Mutating a minibinder against a Pseudomonas DUF2384 protein

The target was a DUF2384 domain-containing protein from Pseudomonas.

Target sequence: MLPIDVDVLRSEYGDRTPTNCLIPGEPGEHSCIVLYRHIRQGINLKDLWGMLSVYDASFRKQVMNCILGVPIPINQRRPSSKSPTRLNPQQSAVAYLYAEVFEQAIAVFGNRELAVKWLVRPCRYLEGCVPLEMVCNVLGYQAVQHYLAGIRYGVYQ

Starting binder sequence: MLSEEERQSRFYALLQYMTKAGSKFKEDPEAFEKVKEYSKNKLKDYFGDNEEAVELILKIYFDD

Folding the sequences together gives this model.
């Protein structure tokens, strides 16, 4: 194989993960303080589109409804006409939680299609809650993440 | 003047409208374009003249 063929394979395997769509960089390169700084600055709507564009329209709308539905604090008015195209920090934190859940669900279920199917249906082991709707609350996110981690690591034990 | 809570409630209603109307009329091009144009105009109430933000949101809700 020539070096050119290896580079082509690397470009195909270098597809961006959900979290890397929102905050570029190598997995594990960002400390919590760096992630906090990006979230405080606000996730760019263009990058959010990049993360969501690979999903069908129905799923994208459900996720976006939860992200944009996060209340804006009284001291943070909506942007002026010249403001950047960024989510506010609270919406950005929720968007990042969705990115992490997508990565974990894909890892657990094997592909995006199966992950989406699980995310949008009531889950018996989460008291009948729909996992996708839980992620917009940090405690709901933690319950979803713990459930997915239990499936993932229980299989390997 | 609308309170901040009423404004946020109306924004959430707009998101629900874009979700439901976009799906309902996806096979009727004339109606679908009217839904998009209405949605675009209403989004300007929240994003002002930030056309990039409005277009990105429309992409999220209306692109296949």
């Amino acid at each position: 194989m020539l070096p050119i063929d290896v580079d082509v394979l690397r470009s195909e395997y270098g597809d961006r993960t959900p979290t890397n769509c929102l905050i570029p960089g190598e997995p594990g390169e960002h400390s919590c303080i760096v992630l906090y700084r990006h979230i405080r600055q606000g996730i760019n709507l263009k990058d959010l589109w990049g993360m969501l564009s690979v999903y069908d329209a129905s799923f994208r709308k459900q996720v976006m409804n939860c992200i944009l539905g996060v209340p804006i604090p009284i001291n943070q008015r909506r942007p002026s006409s010249k403001s950047p195209t960024r989510l506010n920090p609270q919406q950005s934190a929720v968007a990042y939680l969705y990115a992490e859940v997508f990565e974990q669900a894909i890892a657990v279920f094997g592909n995006r299609e199966l992950a989406v199917k699980w995310l949008v249906r009531p889950c018996r082991y989460l008291e009948g809650c729909v996992p996708l709707e839980m992620v917009c609350n940090v405690l709901g996110y933690q319950a979803v993440q713990h459930y997915l981690a239990g499936i993932r690591y229980g299989v390997y034990q | 003047m609308l309170s901040e809570e009423e404004r946020q409630s109306r924004f959430y209603a707009l998101l629900q409208y874009m979700t439901k109307a976009g799906s309902k009329f996806k096979e009727d091009p004339e109606a679908f374009e009217k839904v998009k144009e209405y949605s675009k105009n209403k989004l300007k109430d929240y994003f002002g003249d930030n056309e990039e933000a409005v277009e990105l949101i429309l992409k999220i809700y209306f692109d296949d």

All structures were predicted, and every statement about binding was inferred from them rather than measured.

Round 1 tested I60M in the binder's third helix, where isoleucine lay against target W49 and M64 and made a backbone hydrogen bond to target R60. The mutation was predicted to strengthen binding and entered the working design. Methionine kept those contacts and also reached target L48. Its flexible side chain may have settled more easily into this hydrophobic patch, though the added contact was not necessarily the cause.

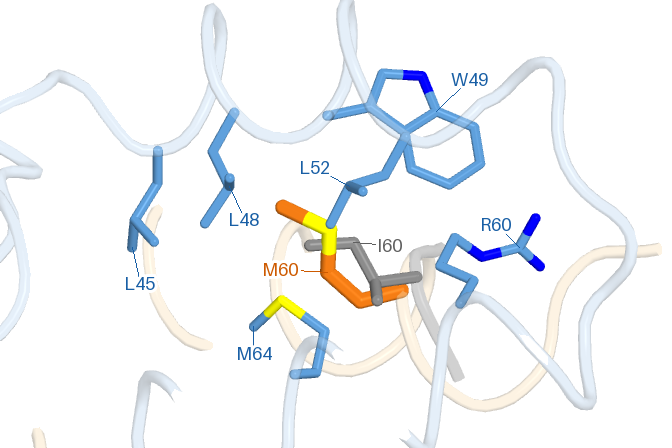
I60M near target L48, W49, R60 and M64, with the old side chain in gray, the new one in orange and target residues in blue. Here and below, any dashes link polar atoms that lie close in one sampled model; the discussion ignores those that don't recur across predictions.

Round 2 made D63E in the binder's tail, where the aspartate's backbone hydrogen-bonded to target R60. The change was predicted to be neutral and was not kept. The longer glutamate added a contact with target W49, but the charge and the backbone bond stayed the same, which may be why little changed.

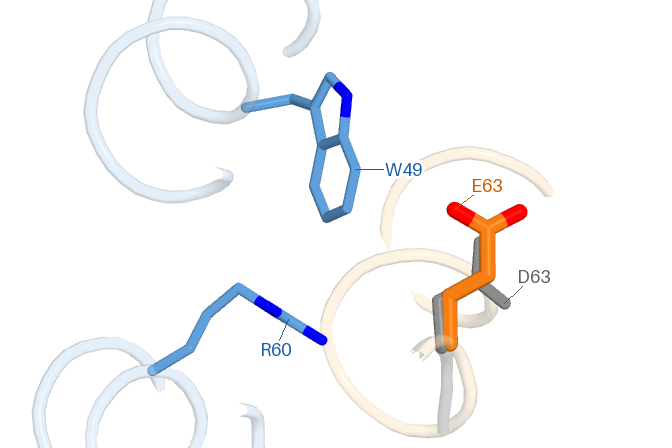
D63E beside target W49 and R60.

Round 3 introduced A53G, removing a methyl group in the third helix that rested on target T85. Predicted affinity held steady, and alanine stayed. Glycine only grazed target L45, and binder N50 lost a hydrogen bond to target T85. Neither the methyl contact nor that bond appeared essential.

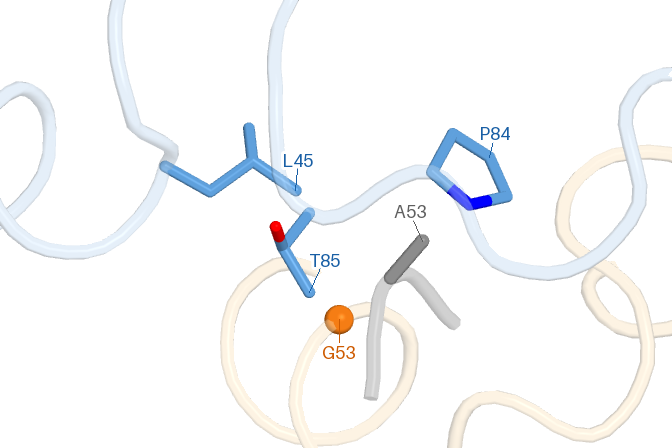
A53G with target L45, P84 and T85.

Round 4 tried S23D in the first helix, where serine hydrogen-bonded to target K61. Predicted affinity increased, and the mutation was carried forward. Aspartate formed a salt bridge with that lysine, while binder N50 lost its bond to target T85. A negative carboxylate probably suited the positive lysine better than a neutral hydroxyl had.

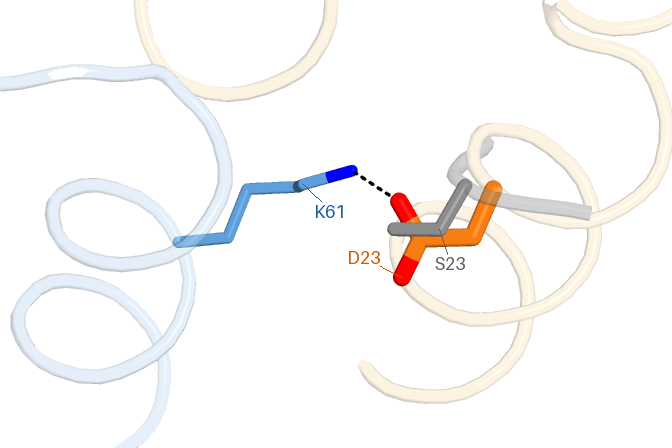
S23D next to target K61.

Round 5 examined N50D in the loop before the third helix, where asparagine hydrogen-bonded to the backbone of target S83. This was predicted to weaken binding and was dropped. Aspartate lost the bond and made only glancing contact with target R78 and T85. An asparagine amide can donate a hydrogen bond to a backbone carbonyl, whereas a carboxylate cannot, which plausibly explained the loss.

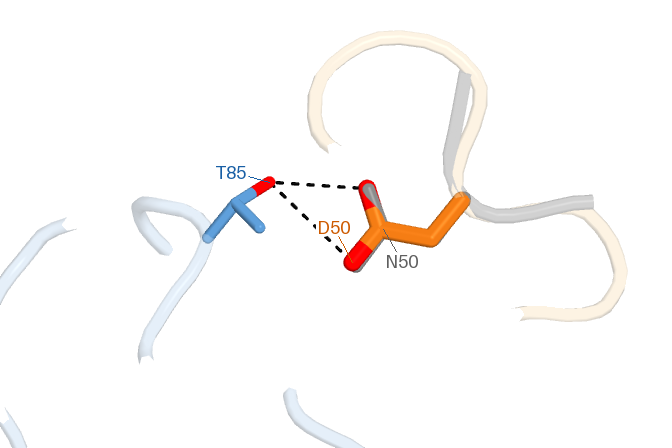
N50D near target T85, with the earlier binder superimposed on the new pose.

Round 6 made K59L in the third helix, where lysine lay against target W49. Predicted binding was essentially unchanged, so the working design kept lysine. Leucine contacted the same tryptophan, as binder D63 now did too. The ring seemed to accept either leucine or the hydrocarbon portion of lysine.

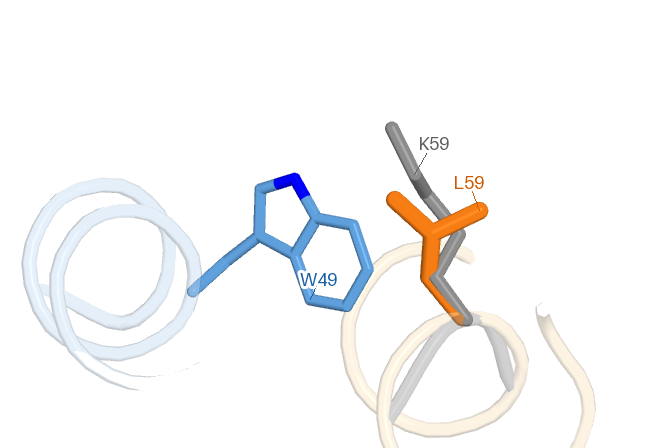
K59L beside target W49.

Round 7 combined R10N+Q16K+G22S+F47Y, the first three in the first helix and the last in the second. Binder Q16 had brushed target N65, and the others had no consistent target contact. The set was predicted to boost binding, and all four mutations joined the working design.

Binder S22 now hydrogen-bonded to target K61, and binder Y47 lightly touched target L68, S83 and P84. Binder K16 still only brushed target N65, and binder N10 remained unengaged. Elsewhere, binder E4 gained a salt bridge to target R78, and binder Y61 stopped packing against target N65. Another polar partner for target K61 may have helped, but no mutation was tested separately.

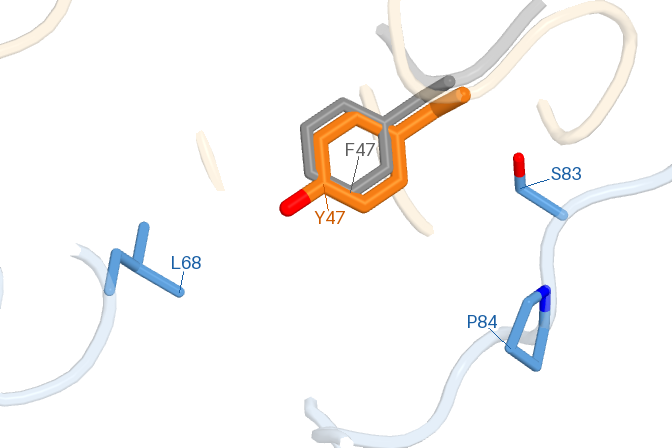
F47Y with target L68, S83 and P84.

Round 8 tested L15F in the first helix, where leucine nestled against target N65 and L68. Predicted affinity decreased sharply, and leucine was retained. Phenylalanine kept only the contact with target L68, and binder E4 and R7 both lost their interactions with target R78. The bulky, rigid ring probably fitted poorly and disturbed the seating of the helix.

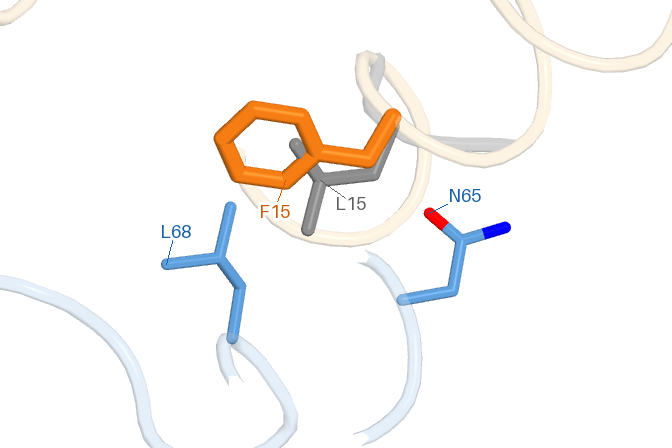
L15F near target N65 and L68, with the earlier binder overlaid on the new pose.

Round 9 brought together E4P+Y12V+N50D+K59E. In the first helix, binder E4 had paired with target R78, and binder Y12 had covered target G69. Binder N50 had hydrogen-bonded to the backbone of target S83 and P84, and binder K59 had leaned on target W49. The combination was predicted to be deleterious and was discarded.

Proline made no lasting contact, valine only skimmed target G69, and glutamate only skimmed target W49 and R60. Aspartate bonded to target T85 instead. New contacts elsewhere, including binder I57 with target L68, apparently did not compensate. N50D had been unfavorable alone and may have contributed, but its share could not be separated.

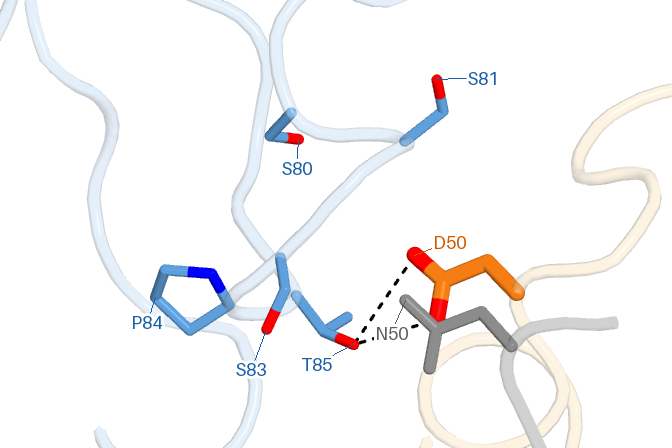
N50D beside target S81, S83, P84 and T85.

Round 10 returned to K59L on the updated working design, where lysine still rested on target W49. The mutation was again predicted to be neutral and was left out. Leucine touched target V6 as well as W49, while binder E4 and R7 disengaged from target R78. Extra hydrophobic contact here seemed to offer no net advantage.

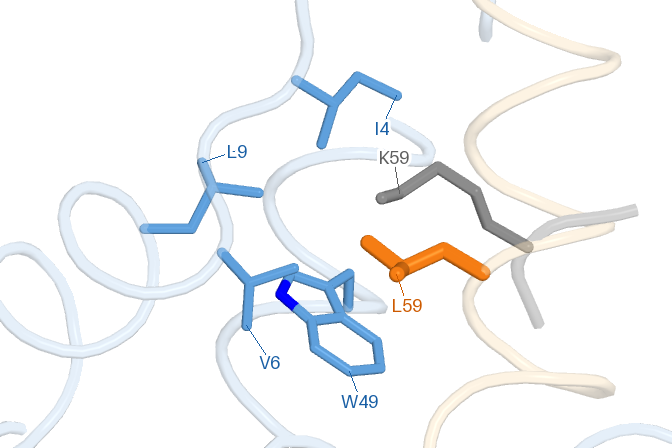
K59L with target I4, V6, L9 and W49.

Round 11 made L2I near the binder's N terminus, where leucine had no persistent contact with the target. Predicted affinity stayed about level, and the working design stood. Isoleucine made no steady contact either, so the interface presumably had little to respond to.

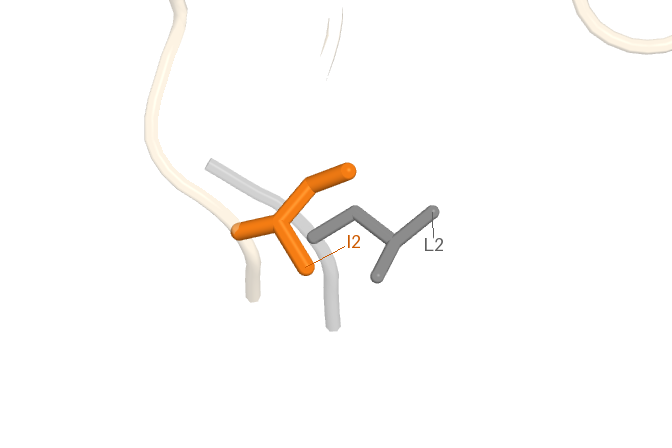
L2I, with no target residue near enough to be shown.

Round 12 tried M60V. Methionine had packed against target L48, W49 and M64, with its backbone bonded to target R60. The swap was predicted neither to stabilize nor to destabilize the complex, and methionine remained.

Valine lost target L48, kept the other contacts and also packed against target R60. Binder L56, I57 and Y61 gained packing with target W49, L68 and N65, respectively, while the salt bridge to target R78 disappeared. Reaching target L48 was thus dispensable in this design, perhaps because neighbors compensated for the smaller side chain.

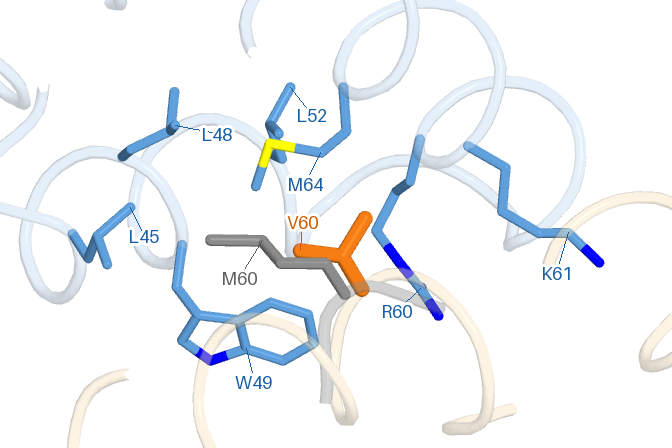
M60V among target L48, W49, R60 and M64.

Round 13 introduced E4D, shortening the first-helix side chain that formed a salt bridge with target R78. No clear change in binding was predicted, and the mutation was not adopted. Aspartate preserved the bridge and added contact with target I74, suggesting that either acid could serve here.

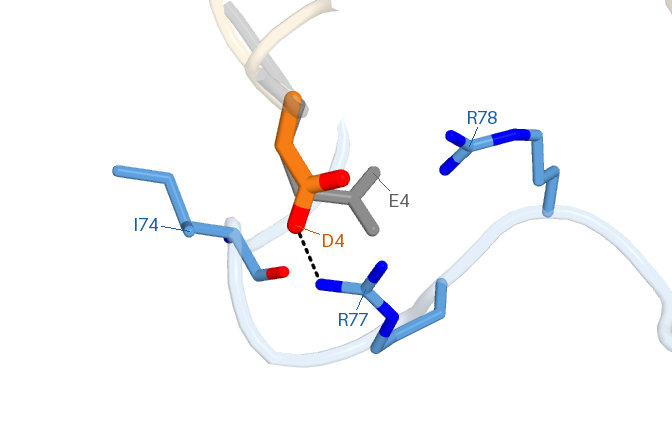
E4D near target I74, R77 and R78.

Round 14 tested K16M+S22E+E52V+M60S. In the first helix, binder K16 had brushed target N65, and binder S22 had hydrogen-bonded to target K61. In the third, binder E52 had rested on target T85, and binder M60 on target L48, W49 and M64. Together the mutations were predicted to diminish binding greatly, and none was kept.

The new methionine packed against target N65, glutamate formed a salt bridge with target K61, and valine stayed on target T85. Serine still touched target W49 and M64 but not L48. Among other rearrangements, binder I57 traded target L45 for L68. Placing a small polar residue in the hydrophobic patch was a plausible cost, but the contacts alone did not explain so large a drop.

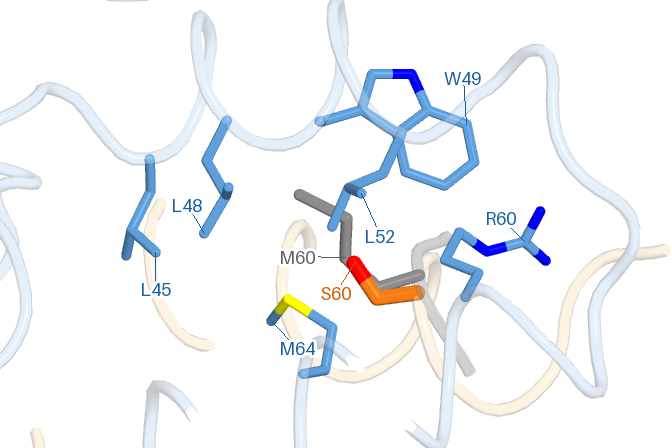
M60S among target L45, L48, W49 and M64.

Round 15 combined Y12E+N50V+E52S+D63M. Binder Y12 and E52 had packed against target G69 and T85, respectively. Binder N50 had bonded to the backbone of target S83 and P84, and the backbone of binder D63 to target R60. The set was predicted to destabilize the complex severely and was rejected.

Glutamate and valine had no stable target contacts, serine scarcely reached target T85, and methionine kept the backbone bond. The binder shifted on the target, losing its salt bridges to target K61 and R78 and bringing binder Y47 against target L45. Removing several supports at once probably allowed the shift.

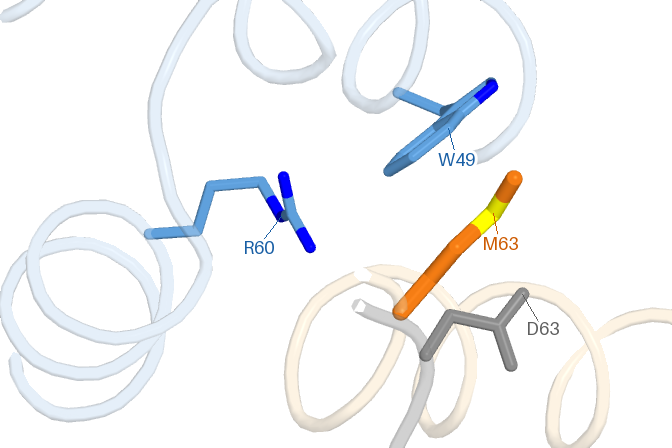
D63M beside target W49 and R60.

Round 16 made G48S in the loop after the second helix, where glycine faintly touched target S83. The mutation was predicted to be neutral and was set aside. Serine had no regular target contact, and binder E4 lost its bridge to target R78. This loop position seemed to contribute little directly.

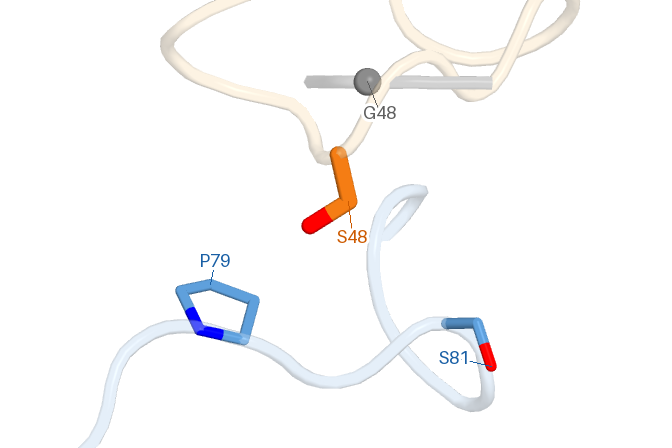
G48S near target P79 and S81.

Round 17 examined Q8E+K16Q+Y46W+G48D, spanning the first two helices and the following loop. The original residues had only light contacts: binder Q8 with target P71 and I72, binder K16 with target N65, and binder Y46 and G48 with target S83. Predicted affinity decreased steeply, so the working design was left as it was.

Glutamate gained a salt bridge to target R78, glutamine grazed target N65, L68 and G69, and tryptophan grazed target P84. Aspartate found no steady partner. Binder L15 lost its packing against target N65, a contact also lost in round 8. That may have mattered, though the cause could not be isolated, and a new salt bridge was evidently no guarantee of improvement.

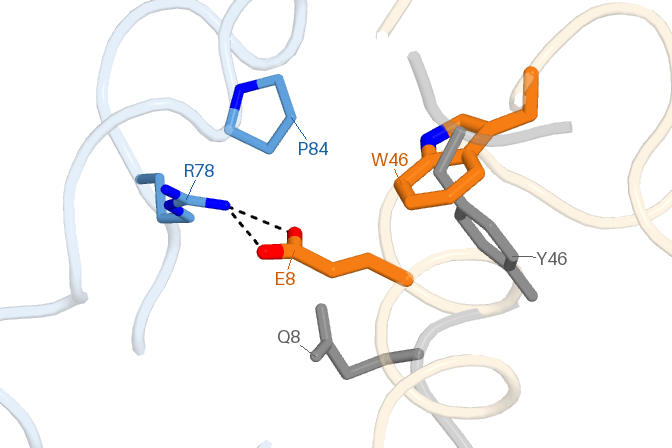
Q8E and Y46W with target R78 and P84, with the earlier binder superimposed on the new pose.

Round 18 tested D64N at the binder's C terminus, where aspartate lightly touched target A57 and R60. Predicted binding was about the same, and aspartate stayed. Asparagine made the same faint contacts, while binder E4 and R7 lost their interactions with target R78. The charge of this terminal side chain appeared unimportant.

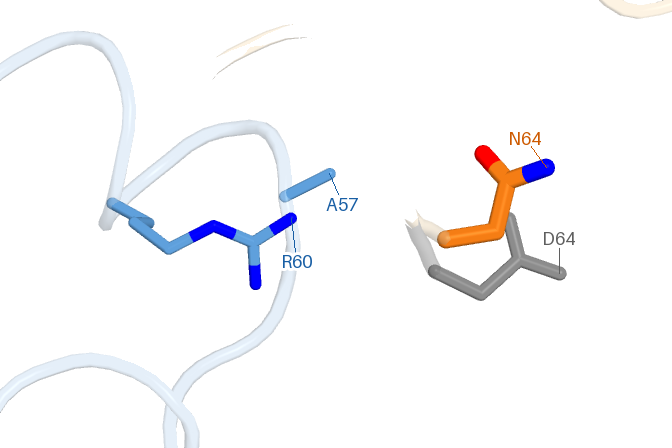
D64N beside target A57 and R60.

The best design overall came from round 7 and carried R10N+Q16K+G22S+S23D+F47Y+I60M. It was predicted to bind far more strongly than the starting binder, and its interface was modelled with confidence.

Final binder sequence: MLSEEERQSNFYALLKYMTKASDKFKEDPEAFEKVKEYSKNKLKDYYGDNEEAVELILKMYFDD

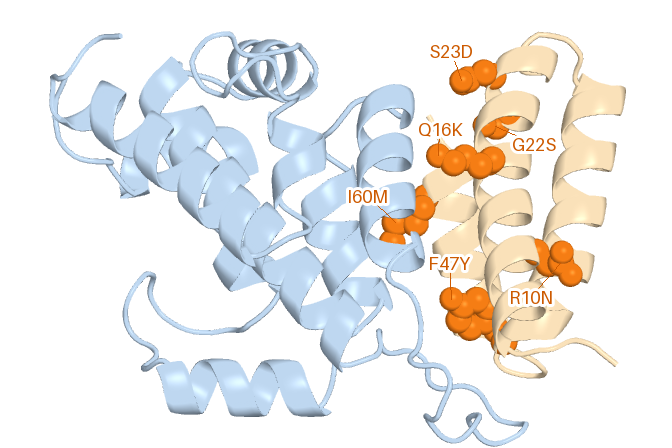
The final complex, with the target in pale blue, the binder in pale orange and side chains that differ from the start as orange spheres.

Taken together, the predictions favored a hydrophobic center bordered by well-matched polar contacts. At binder position 60, facing target W49 and M64, methionine was preferred to isoleucine, and valine later did about as well as methionine. Binder L56, I57 and Y61 extended this surface over target L45 and M64, and binder F11 covered target L68, although these were never varied. Against target N65 and L68, the models strongly preferred leucine to phenylalanine at binder position 15.

Around that center, the predictions favored aspartate at binder position 23 to pair with target K61, possibly supported by serine at binder position 22. They also favored asparagine at binder position 50, likely as a hydrogen-bond donor to the backbone of target S83 and P84. The salt bridge to target R78 could be lost without a clear predicted penalty, and binder positions 2, 4, 48, 53, 59, 63 and 64 tolerated the single mutations tried. The models argued against phenylalanine at binder position 15 and aspartate at 50. Less certainly, because the evidence came from combined mutations, they also disfavored a small polar residue at binder position 60 and stripping contacts from binder positions 12, 50 and 52 together.